Engineer: The target is the phage tail assembly chaperone TAC from the Terrabacteria group, possibly one domain of it: MGKMGVTLELDRPRTLRYGMNALVKIEELTGKPISKLDLENISMKDLRTIVYGGLFHEDKSLTPEVVGNLIDEYSSMETVAEKLGKAMELAFGGGKSKRPAVKKNKEENGALTDS

The starting antibody Fv is: VH: EVQLVESGAEVKKPGSSVKVSCKASGDTFTNSVISWVRQAPGQGLEWMGGIIPSYGSTNYAQKFQGRVTITADESTSTAYMELSSLRSEDTAVYYCARESLFPELLVKTSKNAYVWGQGTTVTVSS VL: QSALTQPASVSGSLGQSVTISCTGSSSDIGDLKYVSWYQQHPGKAPNLMIYDTTRYSGVSNRFSGSKSGNTASLTISGLQAEDEADYYCSSRASSSTWVFGGGTKLTVL

Predicted starting complex, target first:
């Protein structure tokens, strides 16, 4: 299967990767453990932070704001969301307890959503 | 479970405009692409455009560029599609559809990853 | 823009298998991760059946998707009367444009 990350085309090809250091950086900046991230209801601010955390391993000079500008200039939110989803599947595939929260199919709220 | 409820059927004259609403029940309007897809009688599905409400970006099919305007109101969880300069060829069922921004993660486990409205019939006749 | 080509109709007998093809006019359909399949019964909204090659939540394992070269395929095994419907393939272009094939009417004999 191979790769731990997914290429995201920005100002140059960059690799999204979600290892322990990415998760720590994301938790530091969002104030949320990974289990409390709800991709169905994530804010644009938190989404930007998650992308930044996944790029940090390769370029520690980035900031969330710079990443936002790179997305606007060189990519699109649809492309970024696609690549982010693939990178998270690579990092967390096969273990539900390790994934960000997924909203349930019924009107049971609160169990998977912390907002 | 997310449901999309569209506004009621419309009968319009050529040259007028129509505005169809699409209200999401549940709490998944954010982090969605809301698309509009129409289907003329006896014909296939035709994408018109879409919006990411939380980001505000829109994208339109080239065929409808200049005639379609898609908007969203996050506070009411409602998207709108307005089609102007109507012609008889615009007679169709107009669907709204919600796609999660992260379908790769959700399609195996959540029926909310893709949700369609019931469709709004718009009839354009003189 | 590139079109997705489907046969106008296919038919199969109860209990048999049928395959519906979707061919891109460009060379990229075989590499596209978002060639998806929708089922539509008369008077109803379309329903997602297959996302790329993954079955959508709740879809019977009688439905399977595959792709090879410039062609994606939907295979329905063990045909039942309720499978009689229109079937559409779709794809997303790199510009986020959503494209549908012309549709295939499946008749169950």
């Amino acid at each position: 299967m191979g790769k731990m990350g997914v290429t995201l085309e920005l100002d140059r090809p960059r690799t999204l990767r979600y290892g322990m250091n990415a998760l720590v950086k994301i938790e530091e900046l969002t104030g949320k453990p990974i289990s409390k991230l709800d991709l169905e209801n994530i804010s644009m601010k938190d989404l930007r932070t998650i992308v930044y955390g996944g790029l940090f391993h390769e370029d520690k000079s980035l900031t969330p704001e710079v990443v936002g500008n790179l997305i606007d200039e060189y990519s699109s939110m649809e492309t970024v969301a696609e690549k982010l989803g693939k990178a998270m599947e690579l990092a967390f595939g096969g273990g539900k307890s390790k994934r960000p929260a997924v909203k349930k199919n019924k009107e049971e709220n609160g169990a998977l959503t912390d907002s | 479970e997310v449901q999309l409820v569209e506004s009621g059927a419309e009968v319009k004259k050529p040259g007028s405009s129509v505005k169809v609403s699409c209200k999401a029940s549940g709490d998944t309007f954010t982090n969605s692409v809301i698309s509009w897809v129409r289907q003329a009688p006896g014909q296939g599905l035709e994408w018109m455009g879409g919006i990411i409400p939380s980001y505000g970006s829109t994208n339109y099919a080239q065929k409808f560029q200049g005639r379609v305007t898609i908007t969203a109101d996050e506070s009411t969880s409602t998207a709108y599609m307005e089609l102007s300069s109507l012609r008889s060829e615009d007679t169709a069922v107009y669907y709204c559809a919600r796609e999660s921004l992260f379908p790769e993660l959700l399609v195996k486990t959540s029926k909310n990853a893709y949700v369609w409205g019931q469709g709004t019939t718009v009839t354009v006749s003189s | 823009q590139s079109a997705l080509t489907q046969p106008a109709s296919v038919s199969g007998s109860l209990g048999q298998s049928v395959t519906i093809s979707c061919t891109g006019s460009s060379s990229d359909i075989g590499d596209l991760k978002y060639v998806s399949w929708y089922q539509q019964h008369p008077g109803k909204a379309p329903n997602l059946m297959i996302y790329d090659t993954t079955r959508y939540s709740g879809v019977s394992n009688r439905f399977s998707g595959s792709k090879s070269g410039n062609t994606a395929s939907l295979t329905i095994s063990g045909l039942q009367a309720e499978d009689e419907a229109d079937y559409y393939c779709s794809s997303r272009a790199s510009s986020s444009t959503w494209v549908f094939g012309g549709g295939t009417k499946l008749t169950v004999l």

How does it sit?

Analyst: It has no reliably predicted placement. All structures and binding outcomes here are computed, with no measured affinities behind them. Numbering is sequential along each chain.

Engineer: What does the first swap, VL S95Y in CDR-L3, do?

Analyst: It is inferior by the score. Neither version docks convincingly, so contacts cannot say why. The start remains the current lead.

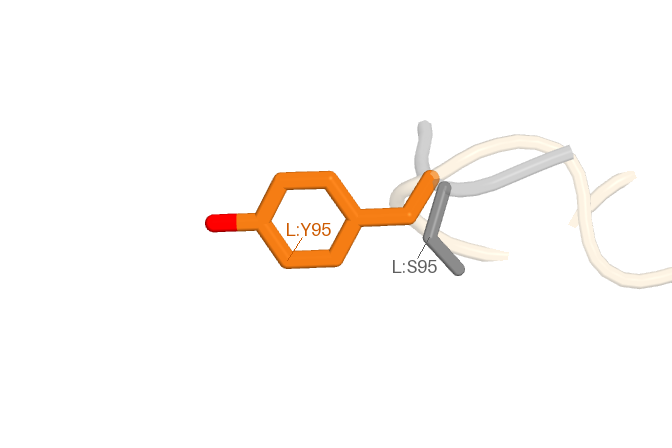
VL S95Y, with the old binder laid onto the new pose, old side chain gray and new orange; target residues, blue in close-ups, are too distant to appear. Throughout, dashed lines are the polar contacts of just the one model drawn; the discussion ignores those that don't recur across predictions.

Engineer: And VH T30S with VH S54E?

Analyst: The pair is predicted to diminish binding. These CDR-H1 and CDR-H2 swaps leave the placement uncertain, and their effects cannot be separated.

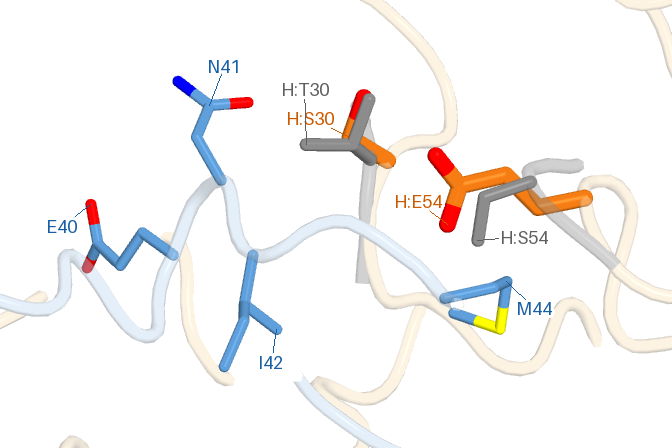
VH T30S and S54E with target E40, N41, I42 and M44.

Engineer: What about VH N31L in CDR-H1?

Analyst: By the score, leucine is inferior, again without a dependable pose to explain it.

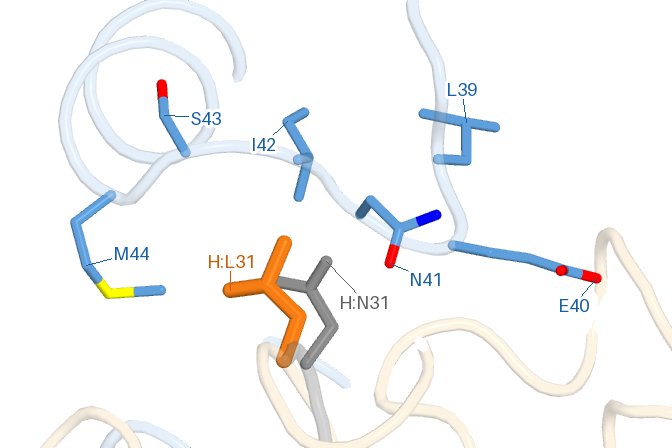
VH N31L with target L39 through M44.

Engineer: And VH N31W?

Analyst: It too is predicted to diminish binding, with docking still unresolved. Neither hydrophobic replacement improves on the small polar asparagine.

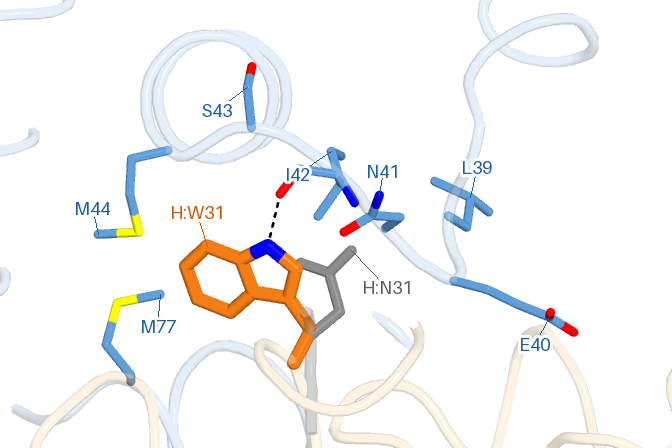
VH N31W with target L39 through M44, and M77.

Engineer: How does VH S54M fare?

Analyst: It is superior by the score and becomes the current lead. Where serine gave no clear placement, methionine rests against target M44. Its flexible, nonpolar chain plausibly gives CDR-H2 a hydrophobic foothold.

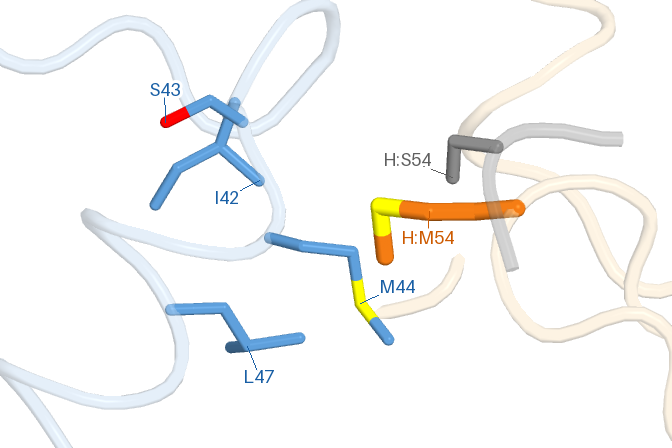
VH S54M with target I42, S43, M44 and L47.

Engineer: What comes of VH D27T in CDR-H1?

Analyst: It is predicted to diminish binding. Aspartate lies near the similarly charged target E108, while threonine makes no lasting contact. Removing repulsion might help, but the pose moves: VH T28 meets target N41, and VL R92 loses its salt bridge to target E78, perhaps the greater cost.

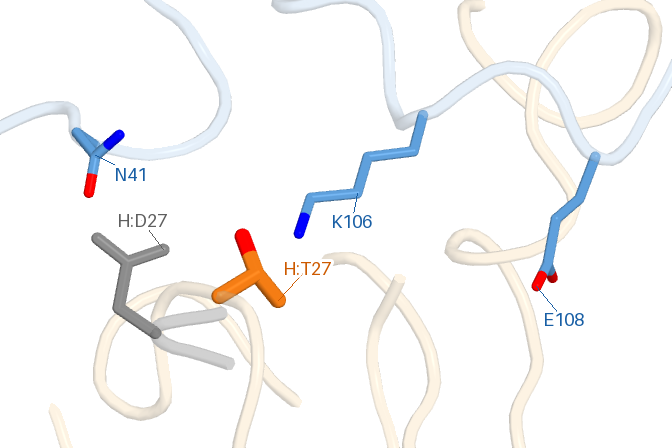
VH D27T with target N41, K106 and E108.

Engineer: And VL S96Q?

Analyst: The score is essentially level, so serine stays. Glutamine trades packing against target E78 for T79 and hydrogen-bonds to target E82. VH N31 gains target I42 while VH E104 loses target K86, so the changes may cancel.

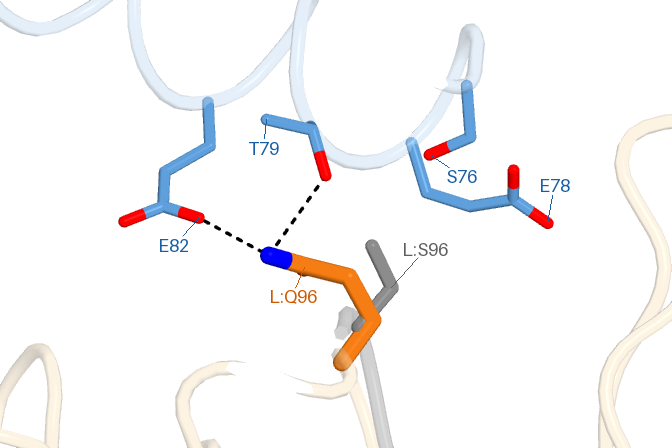
VL S96Q with target S76, E78, T79 and E82.

Engineer: This round pairs VH S110R and VH N112Q in CDR-H3. What happens?

Analyst: The result is far inferior by the score. Neither original residue holds the target steadily, yet the variant loses its reliable placement. The contacts do not explain that.

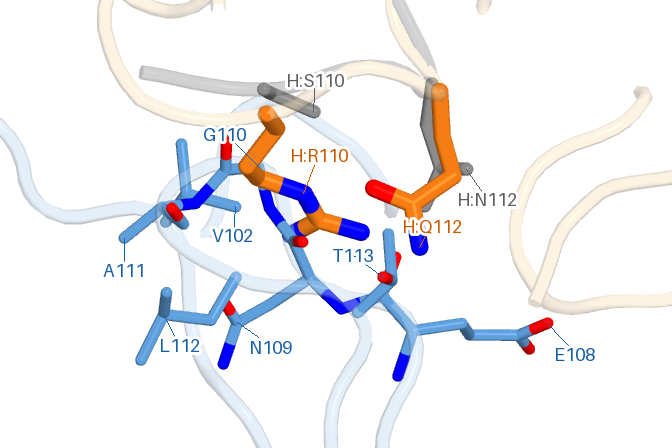
VH S110R and N112Q laid onto the earlier pose, with target V102 and E108 through T113.

Engineer: What about VH Y55F in CDR-H2?

Analyst: It is predicted to boost binding greatly and joins the current lead. Tyrosine touches target M44 and M77 and hydrogen-bonds to D72. Phenylalanine, in a shifted pose, nestles among target M44, L47, M77, E78 and A81. Dropping the hydroxyl probably lets the ring settle into this largely nonpolar helical patch. VH M54 also gains target S43, and VH F102 gains target G85 and M88, although VH E104 leaves target K86 and the salt bridge from VL R92 to target E78 breaks.

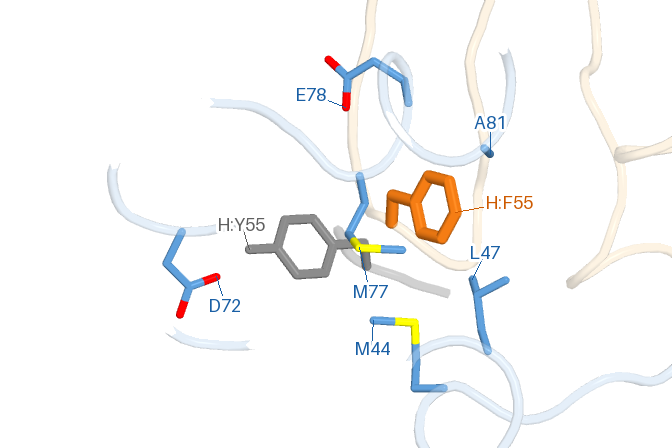
VH Y55F with target M44, L47, D72, M77, E78 and A81.

Engineer: How does VH N31L do on this background?

Analyst: It is far inferior by the score. Asparagine lies against target E40 and N41 and hydrogen-bonds to the backbone of target I42. Leucine's side chain cannot make that bond, which may be why the pose becomes uncertain.

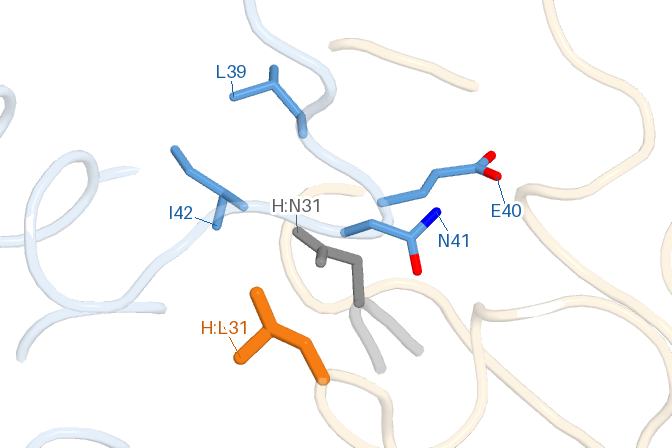
VH N31L with target L39, E40, N41 and I42.

Engineer: And VL Y34F in CDR-L1?

Analyst: This swap is predicted to diminish binding. The ring keeps target K86 but loses both packing and a hydrogen bond with target E89, suggesting the hydroxyl is useful in this pose.

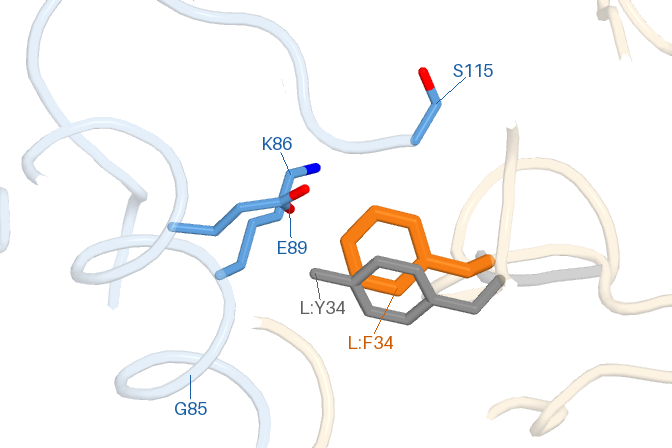
VL Y34F with target G85, K86, E89 and S115.

Engineer: What about VH S57H with VH R98N?

Analyst: Together they are inferior by the score. Histidine packs against and hydrogen-bonds to target E78, which serine only grazes, but asparagine gives up arginine's salt bridge to target E40. The pose shifts, and VH S110 and N112 hydrogen-bond to that glutamate instead. The lost charge pair may outweigh these gains, though neither swap is isolated.

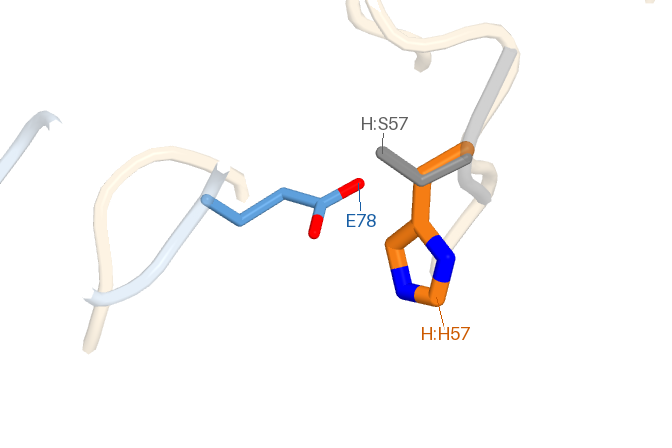
VH S57H with target E78.

Engineer: And VH T58I?

Analyst: Predicted binding is about unchanged, so threonine stays. Neither residue consistently reaches the target, and VH L105 loses a backbone hydrogen bond to target R99 at little apparent cost.

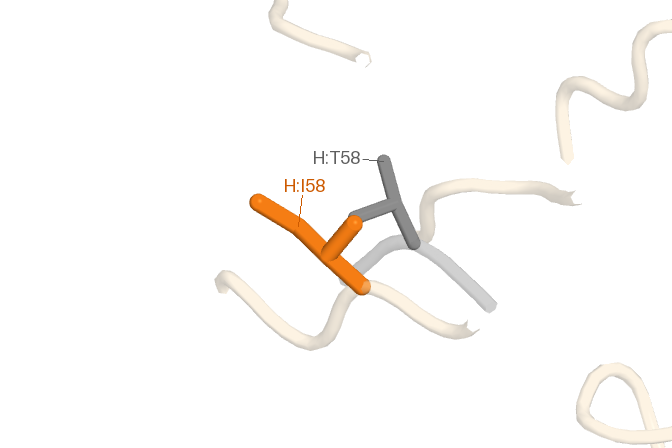
VH T58I, with no target residue near enough to draw.

Engineer: How do VH F102W and VL S95Y fare together?

Analyst: They are superior by the score, and both enter the current lead. VH F102 contacts target L39, L47, A81, L84, G85 and M88. Tryptophan keeps most of these, leaves M88, reaches I42 and hydrogen-bonds to the A81 backbone, as its ring NH allows. VL S95 only brushes target E82, whereas tyrosine covers target E78, A81 and E82, with a backbone hydrogen bond to E82. As the pose adjusts, VH L106 gains target L39 and VH L101 loses target A81.

The larger rings may fill the interface better, but neither earns sole credit. VL S95Y alone is inferior on the starting design, so any benefit from it would depend on context.

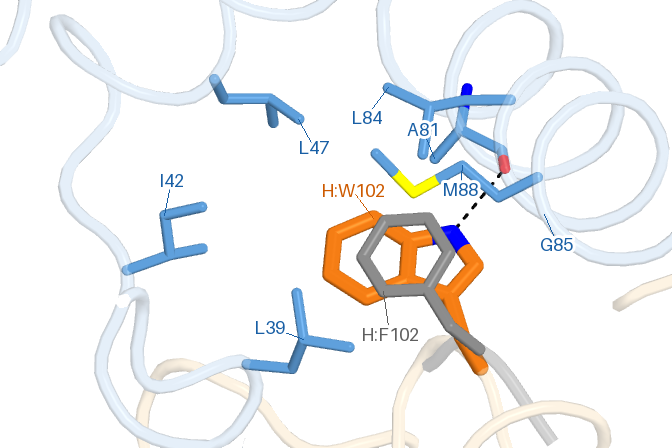
VH F102W with target L39, I42, L47, A81, L84, G85 and M88.

Engineer: And VH M54G with VH A113P?

Analyst: That combination is predicted to diminish binding sharply. Glycine abandons methionine's packing against target I42, S43 and M44, and proline loses alanine's faint touch on target E40. The pose moves, separating VH T28, N31 and L106 from target E40, N41 and V102, respectively. Losing methionine is a plausible cause, but proline could also distort CDR-H3.

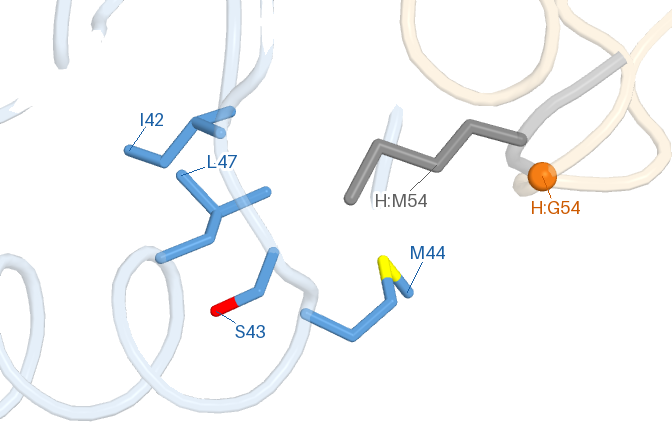
VH M54G with target I42, S43, M44 and L47.

Engineer: What does VH K108N do?

Analyst: It roughly ties by the score and is not kept. Lysine has no stable partner on the target, and asparagine merely skims target G94 and G95.

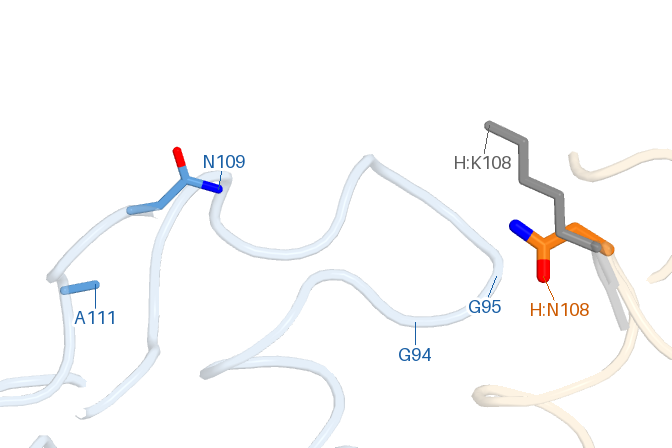
VH K108N with target G94, G95, N109 and A111.

Engineer: And VL Y34F on the current lead?

Analyst: Predicted binding hardly moves, so tyrosine stays. The hydrogen bond to target E89 disappears, but this time the ring still leans on that residue, which may explain the difference from the earlier round.

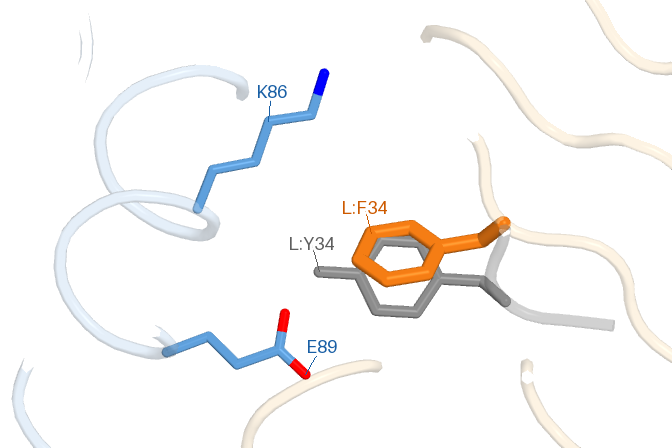
VL Y34F with target K86 and E89.

Engineer: Which design ranks highest overall?

Analyst: The one carrying VH S54M, VH Y55F, VH F102W and VL S95Y. It is far superior to the start by the score, with a confidently predicted interface: VH: EVQLVESGAEVKKPGSSVKVSCKASGDTFTNSVISWVRQAPGQGLEWMGGIIPMFGSTNYAQKFQGRVTITADESTSTAYMELSSLRSEDTAVYYCARESLWPELLVKTSKNAYVWGQGTTVTVSS VL: QSALTQPASVSGSLGQSVTISCTGSSSDIGDLKYVSWYQQHPGKAPNLMIYDTTRYSGVSNRFSGSKSGNTASLTISGLQAEDEADYYCSSRASYSTWVFGGGTKLTVL

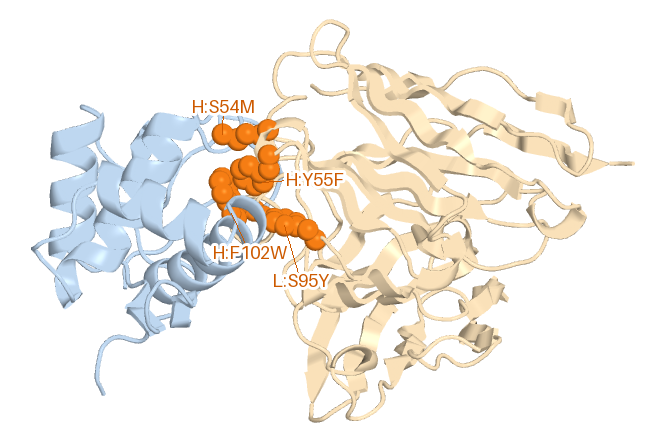
The final complex, target pale blue and binder pale orange, with side chains that differ from the start as orange spheres.

Engineer: What does this target want from a binder?

Analyst: The predictions favor a hydrophobic core: methionine at VH 54 against target I42 through M44, and phenylalanine rather than tyrosine at VH 55, among target M44, L47, M77 and A81. They also favor, as a pair, tryptophan at VH 102 between the target's L39 loop and helices, and tyrosine at VL 95 along target E78 through E82. VH L105 and L106 extend the nonpolar cover over target L39.

Around that core, they favor polar partners: VH N31 for the backbone of target I42, and probably positive VH R98 for target E40. VL 34 appears to need a ring against target E89, with the hydroxyl's value depending on context. They argue against hydrophobic replacements at VH 31, threonine at VH 27, and stripping VH 54 while adding proline at VH 113. Even CDR-H3 positions without steady contacts, such as VH 110 and 112, are not necessarily free to change.